Target, a predicted metal-sulfur cluster biosynthetic enzyme from Methanopyri (MinD N-terminal domain family, possibly a single domain): MPSEEEVLKELKKVKDPHTGLDIVSMRLVEEVNADEENIEVVVRPTNPFCPSALMIVEQVKATLESAFEGVNVDVKLVGHVLTEEEE

Starting nanobody: QVQLQESGGGLVQAGGSLRLSCAASGTTNVSYPGGWYRQAPGKEREFVAAIRSDGKTNYADSVKGRFTISRDNAKNTVYLQMNSLKPEDTAVYYCAVIDLRPRGNSTSFYWGQGTQVTVSS

Co-folded model of the target and the binder:
């Protein structure tokens, strides 16, 4: 069963191309929820217009799908100009 | 499988206008939020304009008052009207669209292959 700790460890492999720092250290990972069947990650960029945020979401999804086979991975981008997140 | 096709680029004299189109194919469920980015040689891709599902727009300061983003939901197409073009606007223009799926917790988005805009002085 994937734990939130294991998920965060894998997410340290994902780097912001501008800074070279991993997205966990940059505090871009707002939320992680994990159980036997599902992993949900919420990413919030510091710059709402940043084109790299879109690539980061793709990399998060691919990284976690590779590390946790058979688990559904949902990655949500919030706080970006292109998202429909309203609250 | 969603594919984005940009069109409308080309060579234009400074002060001229172009209208870029970004048409989505392969689904009618592609997200309404869309945007334009551009990349000049030797520079990083930069934000130009965005239109959200609620119709709110955002523009880079360098294009405000000259560029207008719009959307035709029936055609799954996002447009960028570019007026008063300057040589500094020369770049490859890329569209991006958010894919909202019915089951949708995951954010998915697509980039077009780019269309060249060249503004001569």
């Amino acid at each position: 069963m994937p734990s939130e700790e294991e998920v965060l460890k894998e997410l340290k492999k994902v780097k912001d191309p501008h800074t070279g720092l991993d997205i966990v250290s940059m505090r871009l990972v707002e939320e992680v929820n994990a159980d036997e069947e599902n992993i949900e990650v919420v990413v919030r960029p510091t710059n709402p217009f940043c084109p790299s945020a879109l690539m980061i979401v793709e990399q998060v999804k691919a990284t976690l799908e590779s590390a946790f086979e058979g688990v559904n991975v949902d990655v949500k981008l919030v706080g970006h100009v292109l998202t429909e997140e309203e609250e | 499988q969603v594919q984005l096709q940009e069109s409308g680029g080309g060579l234009v004299q400074a002060g001229g206008s172009l209208r870029l189109s970004c048409a989505a194919s392969g689904t009618t469920n592609v997200s309404y939020p869309g945007g334009w980015y551009r990349q000049a040689p030797g520079k990083e891709r930069e934000f130009v304009a965005a239109i959200r599902s609620d119709g709110k727009t955002n523009y880079a300061d360098s294009v405000k008052g000259r560029f207008t983003i719009s959307r035709d939901n029936a055609k799954n197409t996002v447009y960028l009207q570019m007026n008063s073009l300057k040589p500094e606007d020369t770049a490859v223009y890329y569209c991006a669209v958010i894919d909202l799926r019915p089951r949708g917790n995951s954010t998915s988005f697509y980039w077009g292959q780019g269309t060249q805009v060249t503004v001569s002085s």

The site spans a helical face of the target (Pro51 to Lys61), a strand (Val73 to Leu77), the acidic tail (His80 to Glu86), and loop residues His18, Phe49 and Cys50. The nanobody's CDR3 loop meets the strand and helix, CDR1 and CDR2 meet the tail, and the framework covers the Phe49 region. Numbering is sequential along each chain, not by an antibody scheme.

All structures and binding outcomes here are computed, and none is measured. Each mutant carries substitutions in the nanobody and is compared with the parent, the best design up to that point.

## Mutant 1

Our model suggests that changing arginine 52 to glycine and leucine 100 to tryptophan hinders recognition of the target. In the parent, Arg52 grazes target Val81, Glu85 and Glu86, and Leu100 rests against target Glu84. The mutant has no reliable pose to inspect, though removing a positive charge beside the acidic tail may contribute.

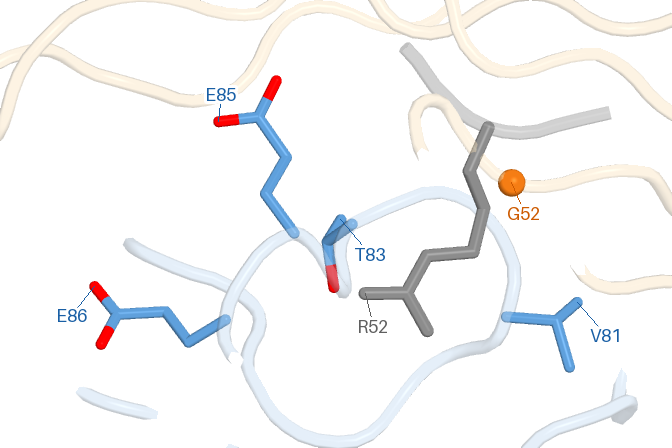
Arginine 52 to glycine near target Val81, Thr83, Glu85 and Glu86, with the old side chain gray, the new orange and target residues blue. Dashes in these pictures mark polar contacts in a single prediction; the text counts only contacts that most of the models share.

## Mutant 2

In this binder, changing glycine 34 to alanine and lysine 56 to arginine is predicted to boost binding. Position 34 only brushes target Leu82 either way. Lys56 has no lasting contact, whereas Arg56 forms a salt bridge with target Glu86. Arginine's longer reach and broad charged tip offer a likely explanation, although the substitutions are not tested separately. This mutant becomes the parent.

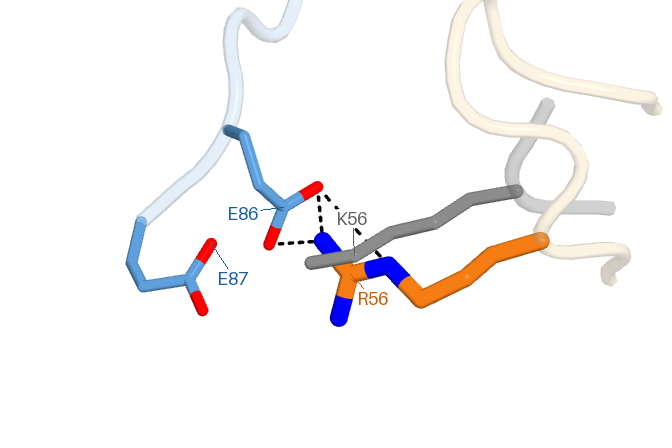
Lysine 56 to arginine, with target Glu86 and Glu87.

## Mutant 3

Put simply, changing arginine 52 to serine and aspartate 54 to glutamate is expected to make this binder stick less tightly. Arg52 lightly touches target Val81, Glu84 and Glu86, while Asp54 has no stable partner. The mutant cannot be placed with confidence. Losing a positive charge while lengthening an acidic side chain may suit the acidic tail poorly.

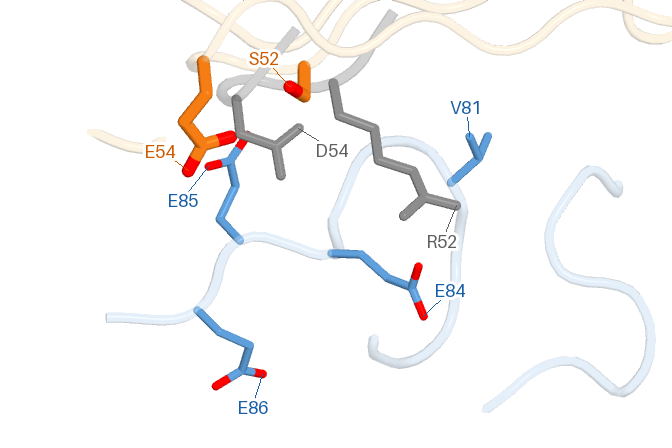
Arginine 52 to serine and aspartate 54 to glutamate, with target Val81, Glu84, Glu85 and Glu86.

## Mutant 4

Here, changing isoleucine 98 to histidine, glycine 104 to threonine and threonine 107 to aspartate raises predicted binding. His98 keeps isoleucine's packing on target Leu82, adds a hydrogen bond to its backbone and reaches target Thr83. Asp107 preserves threonine's hydrogen bonds to the backbone of target Val75 and Leu77, but packs against target Lys76, a suitable neighbor for an acid, instead of Leu77. Thr104 just reaches target Lys61 and Asp74.

The binder's Ser106 also gains a bond to the target Val73 backbone, and its Phe109 trades packing on target Glu58 for Leu77 and Thr83. No single substitution can be credited, and all three enter the parent.

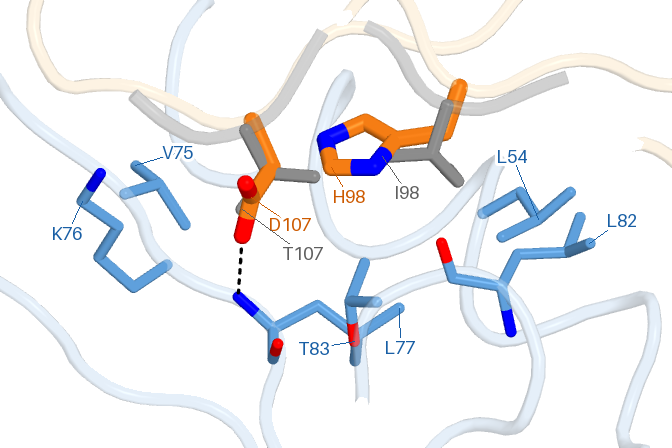
Threonine 107 to aspartate and isoleucine 98 to histidine, with target Leu54, Val75, Lys76, Leu77, Leu82 and Thr83.

## Mutant 5

Curator note: with arginine 52 changed to phenylalanine and threonine 104 to valine, the binder is predicted to bind much worse. Both original residues touch the target only lightly, and no dependable pose emerges, so contacts do not explain the size of the drop. Both substitutions put hydrophobic groups near charged target residues, which may be costly.

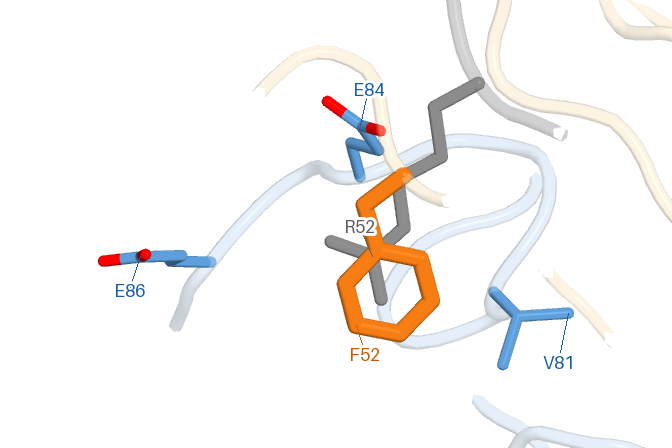
Arginine 52 to phenylalanine, with target Val81, Glu84 and Glu86.

## Mutant 6

If aspartate 54 is changed to glycine, serine 106 to threonine and phenylalanine 109 to tyrosine, the binder is expected to bind worse. Gly54 removes a like-charge approach to target Glu86, along with the packing there. Thr106 loses serine's hydrogen bonds to target Lys61 and the Val73 and Val75 backbone, and Asp107 loses its backbone pairing with target Val75. Tyr109 keeps target Leu54 and Leu77 but leaves Val57, Glu58 and Thr83. These CDR3 losses probably outweigh any relief of repulsion.

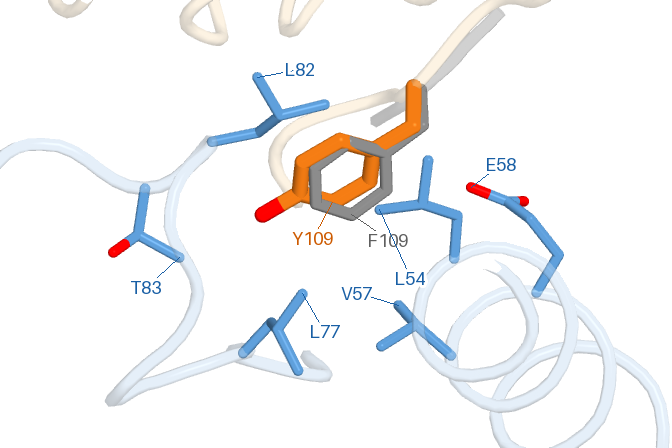
Phenylalanine 109 to tyrosine, with target Leu54, Val57, Glu58, Leu77, Leu82 and Thr83.

## Mutant 7

Our model suggests that changing glycine 35 to lysine and serine 108 to glycine greatly hinders recognition. In the parent, Gly35 skims target Leu82 and Ser108 skims target Glu58. The mutant's placement is uncertain, but a long, charged lysine may not fit beside Leu82, and glycine could loosen CDR3.

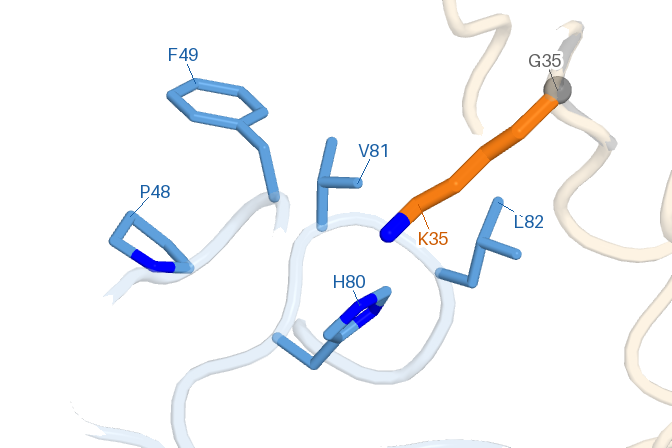
Glycine 35 to lysine, laid onto the parent's pose, with target Pro48, Phe49, His80, Val81 and Leu82.

## Mutant 8

In this binder, changing glycine 35 to valine and histidine 98 to valine reduces predicted binding. Both valines pack on target Leu82, and neighboring binder residues gain packing too. However, Val98 cannot make histidine's bond to the Leu82 backbone and no longer reaches target Thr83, while Asn105 and Asp107 let go of target Lys76. Extra hydrophobic contact apparently fails to repay these losses.

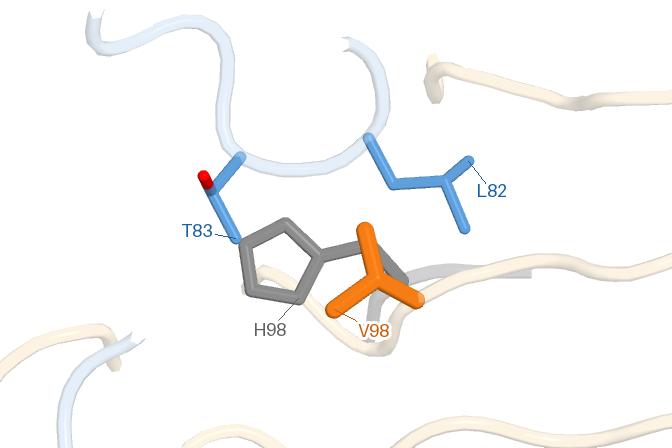
Histidine 98 to valine, with target Leu82 and Thr83.

## Mutant 9

Put simply, changing alanine 34 to methionine, glycine 35 to lysine and histidine 98 to glycine should, by the model, make this binder stick far less tightly. All three positions border target Leu82. No credible pose results, but the mutant plausibly crowds that leucine while removing the histidine that bonds to its backbone.

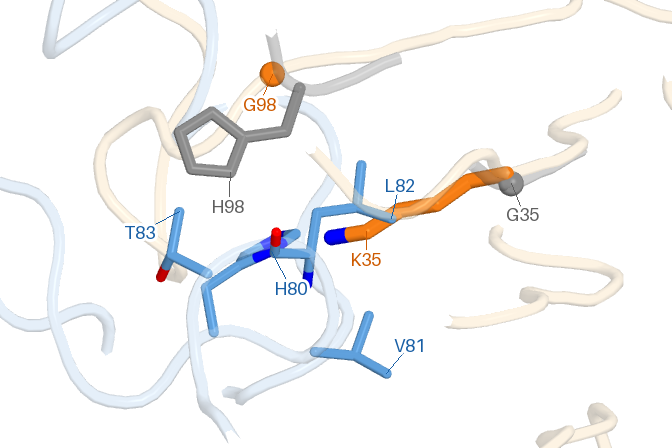
Histidine 98 to glycine and glycine 35 to lysine, laid onto the parent's pose, with target His80, Val81, Leu82 and Thr83.

## Mutant 10

Here, changing serine 106 to glycine and aspartate 107 to asparagine lowers predicted binding. Gly106 makes none of serine's hydrogen bonds. Asn107 gives up target Val75, Lys76 and Leu77 and lies against target Glu58 instead, while Asn105 also loses its strand contacts. This stretch of CDR3 appears to come away from the strand.

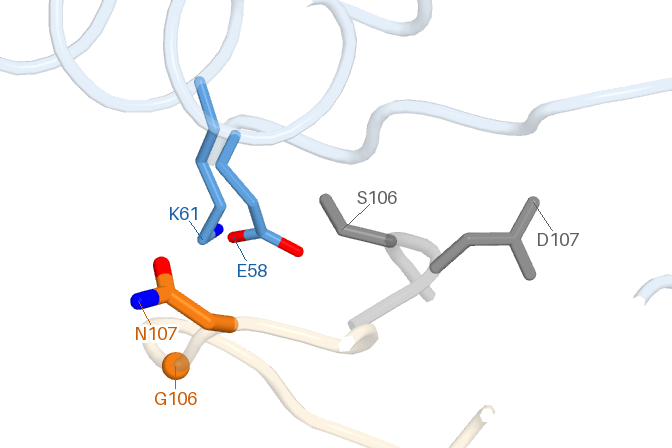
Aspartate 107 to asparagine and serine 106 to glycine, with the parent laid onto the new pose beside target Glu58 and Lys61.

## Mutant 11

Curator note: with arginine 52 changed to leucine, threonine 104 to aspartate and asparagine 105 to tryptophan, the modelled binder binds much worse. In the parent, Asn105 packs on target Asp74 and makes a backbone hydrogen bond with target Lys76. The mutant finds no convincing pose. Tryptophan's bulk, a new acid near target Asp74 and the loss of Arg52 are all possible causes.

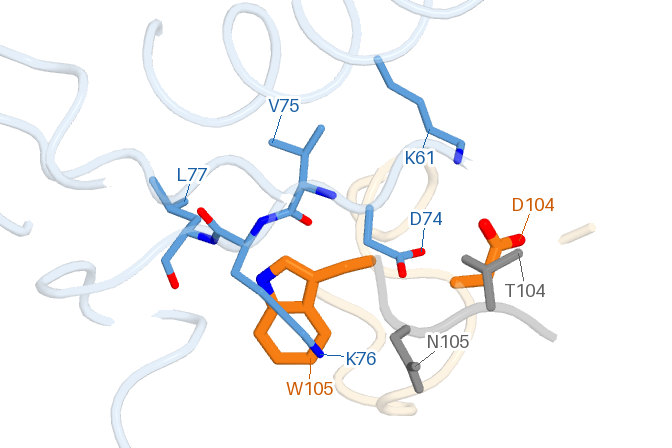
Asparagine 105 to tryptophan and threonine 104 to aspartate, laid onto the parent's pose, with target Lys61, Asp74, Val75, Lys76 and Leu77.

## Mutant 12

If serine 106 is changed to lysine and phenylalanine 109 to leucine, the binder is predicted to bind far worse. Lys106 finds no steady partner to replace serine's hydrogen bonds, and Asp107 loses its backbone pairing with target Val75. Leu109 retains target Leu54 and Leu77 but not Val57, Glu58 or Thr83, suggesting that it fills this patch less well than phenylalanine.

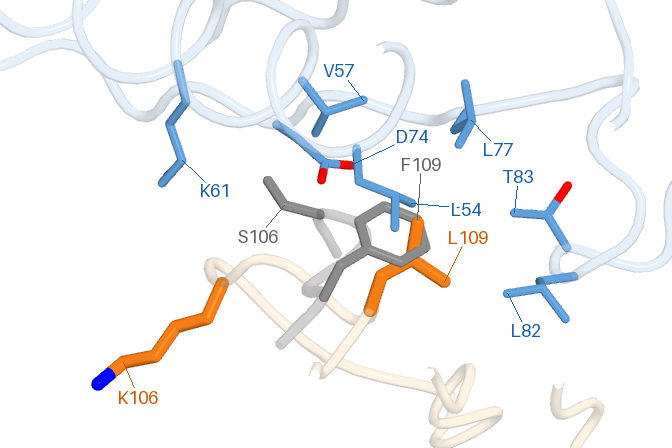
Phenylalanine 109 to leucine and serine 106 to lysine, with target Leu54, Val57, Lys61, Asp74, Leu77, Leu82 and Thr83.

## Mutant 13

Our model suggests that changing aspartate 54 to tryptophan and asparagine 105 to glycine enhances recognition. Trp54 packs on target Glu86 as aspartate does, but without opposing it with a like charge. Gly105 only grazes target Asp74 and Lys76, giving up asparagine's firmer contacts. Relieved repulsion or an easier turn in CDR3 could explain the gain. Both substitutions pass into the parent.

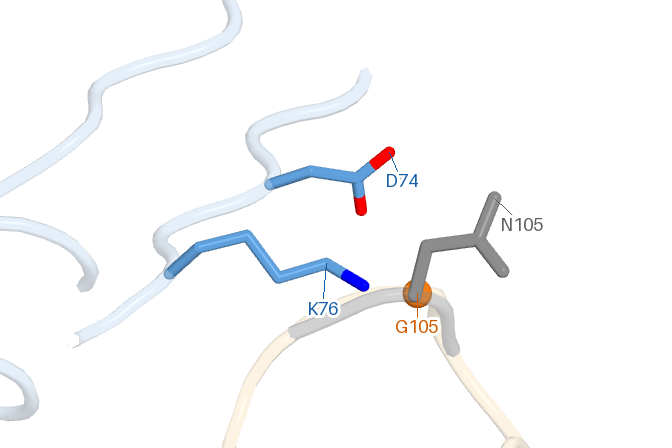
Asparagine 105 to glycine, with target Asp74 and Lys76.

## Mutant 14

In this binder, changing aspartate 107 to glycine and phenylalanine 109 to histidine sharply reduces predicted binding. Gly107 loses the strand hydrogen bonds and hardly touches target Val75. His109 bonds to target Glu58 and the Leu54 backbone but abandons Val57, Leu77 and Thr83, and His98 loses its bond to target Leu82. The new polar contacts seem a poor exchange for strand pairing and hydrophobic packing.

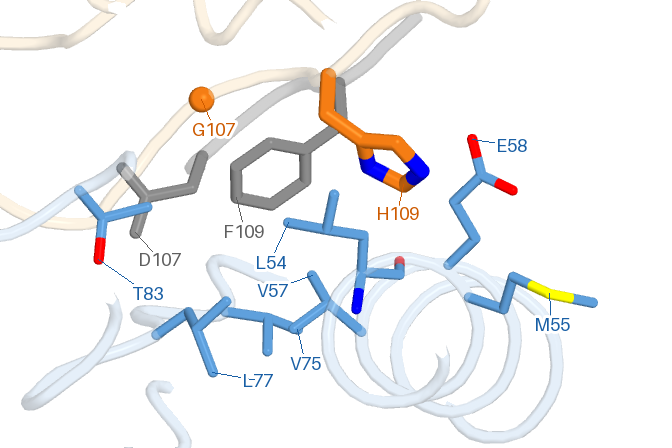
Phenylalanine 109 to histidine and aspartate 107 to glycine, with target Leu54, Met55, Val57, Glu58, Val75, Leu77 and Thr83.

## Mutant 15

Put simply, changing aspartate 99 to glutamate, arginine 103 to aspartate and serine 108 to asparagine is predicted to make this binder stick much less tightly. None of the original residues holds a steady target contact, and the mutant's pose is unresolved, so contacts offer no explanation. Loop shape or added negative charge may be involved.

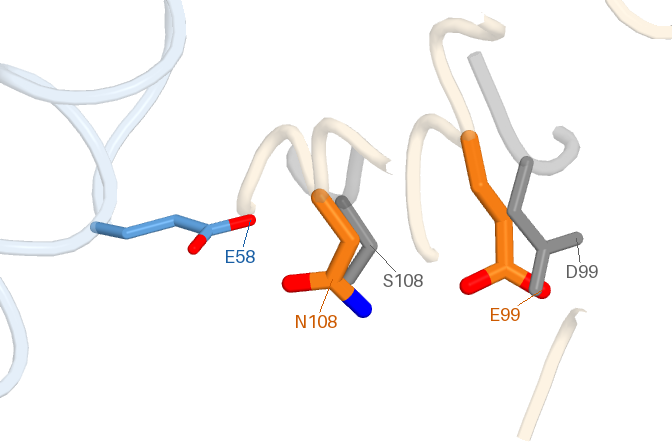
Aspartate 99 to glutamate and serine 108 to asparagine, laid onto the parent's pose, with target Glu58.

## Mutant 16

Here, changing arginine 56 to histidine, glycine 105 to leucine and phenylalanine 109 to valine greatly lowers predicted binding. In the parent, Arg56 packs and makes a backbone hydrogen bond with target Glu86, Gly105 skirts the strand, and Phe109 covers the patch around target Leu54. No trustworthy pose remains. Valine is probably too small for that patch, though the other substitutions may contribute.

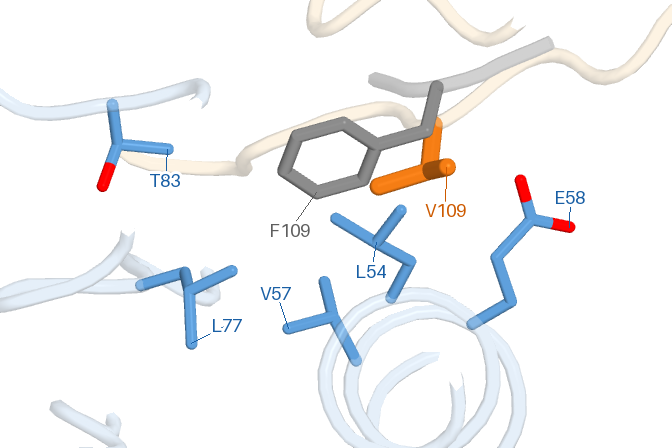
Phenylalanine 109 to valine, with target Leu54, Val57, Glu58, Leu77 and Thr83.

## Mutant 17

Curator note: with glycine 35 changed to aspartate and threonine 104 to isoleucine, the binder is expected to bind far worse. Gly35 and Thr104 make only glancing contact with target Leu82 and Asp74, respectively. The model cannot settle on a pose, but a charge beside leucine and a hydrophobic group beside aspartate are both plausible mismatches.

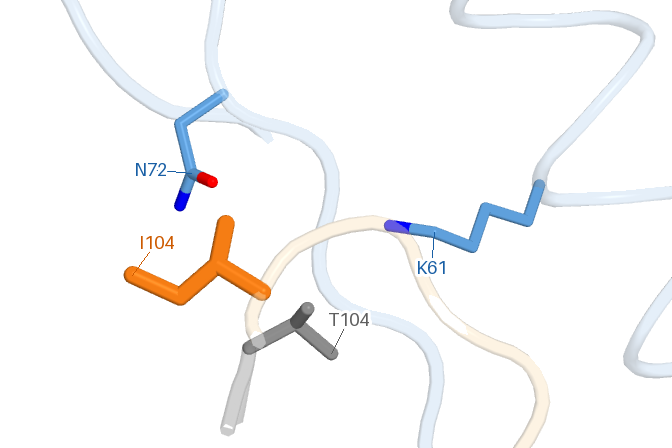
Threonine 104 to isoleucine, laid onto the parent's pose, with target Lys61 and Asn72.

## Mutant 18

If proline 102 is changed to arginine and arginine 103 to aspartate, the binder is predicted to bind about equally well. Neither position holds the target before or after, though Ser106 gains a hydrogen bond to target Lys61. Asp103 is tolerated here, unlike the combination in mutant 15, perhaps because Arg102 replaces the lost charge or because the other substitutions there cause the harm. The parent stays.

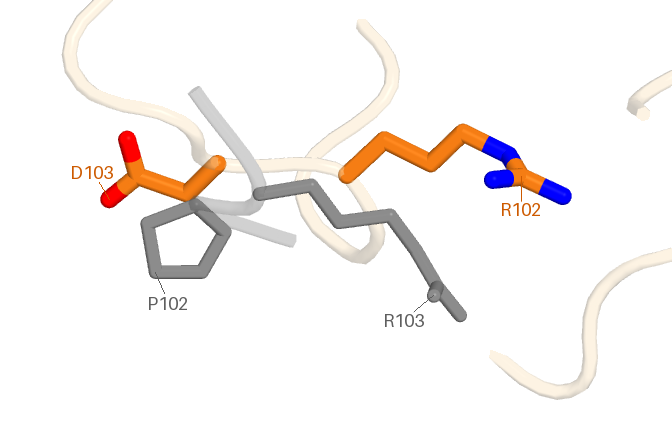
Proline 102 to arginine and arginine 103 to aspartate, with the parent laid onto the new pose and no target residue close enough to draw.

## The resulting design

The best design is mutant 13: QVQLQESGGGLVQAGGSLRLSCAASGTTNVSYPAGWYRQAPGKEREFVAAIRSWGRTNYADSVKGRFTISRDNAKNTVYLQMNSLKPEDTAVYYCAVHDLRPRTGSDSFYWGQGTQVTVSS

It differs from the start by Ala34, Trp54, Arg56, His98, Thr104, Gly105 and Asp107. Its predicted binding is far better than the starting nanobody's, and confidence in the modelled interface is moderate.

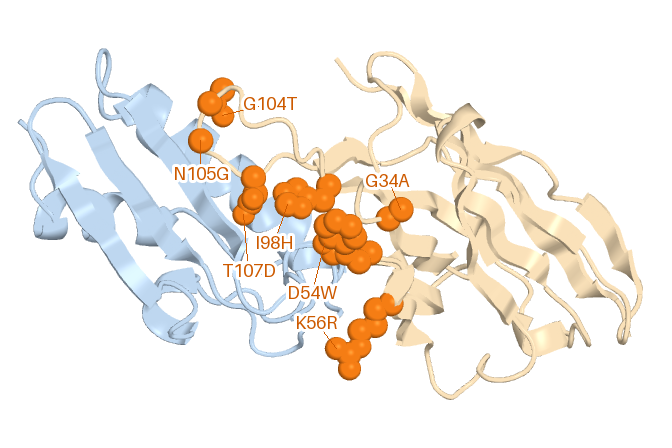
The final complex, with the target pale blue, the binder pale orange and side chains that differ from the start as orange spheres.

## What this target wants

The predictions favor a CDR3 that hydrogen-bonds to the target backbone at Val75 and Leu77, through a small polar Ser106 and through Asp107 (threonine makes the same bonds). They favor phenylalanine at 109, covering target Leu54, Val57, Leu77 and Thr83, and histidine at 98, which both packs on and bonds to target Leu82. Facing the acidic tail, they favor arginines at 52 and 56 and an uncharged tryptophan at 54. The untested framework residues Tyr37, Glu44, Arg45, Phe47 and Trp111 complete the interface around target His18, Phe49, Pro51 and Leu54.

Every mutant that replaces Gly35, Arg52, Ser106 or Phe109 is predicted to bind worse, as are those with valine, isoleucine or aspartate in place of Thr104, or a bulky residue at 105. Because substitutions always come in combination, these preferences are inferences. They argue most consistently against crowding target Leu82, removing positive charge near the tail and pulling CDR3 off the strand.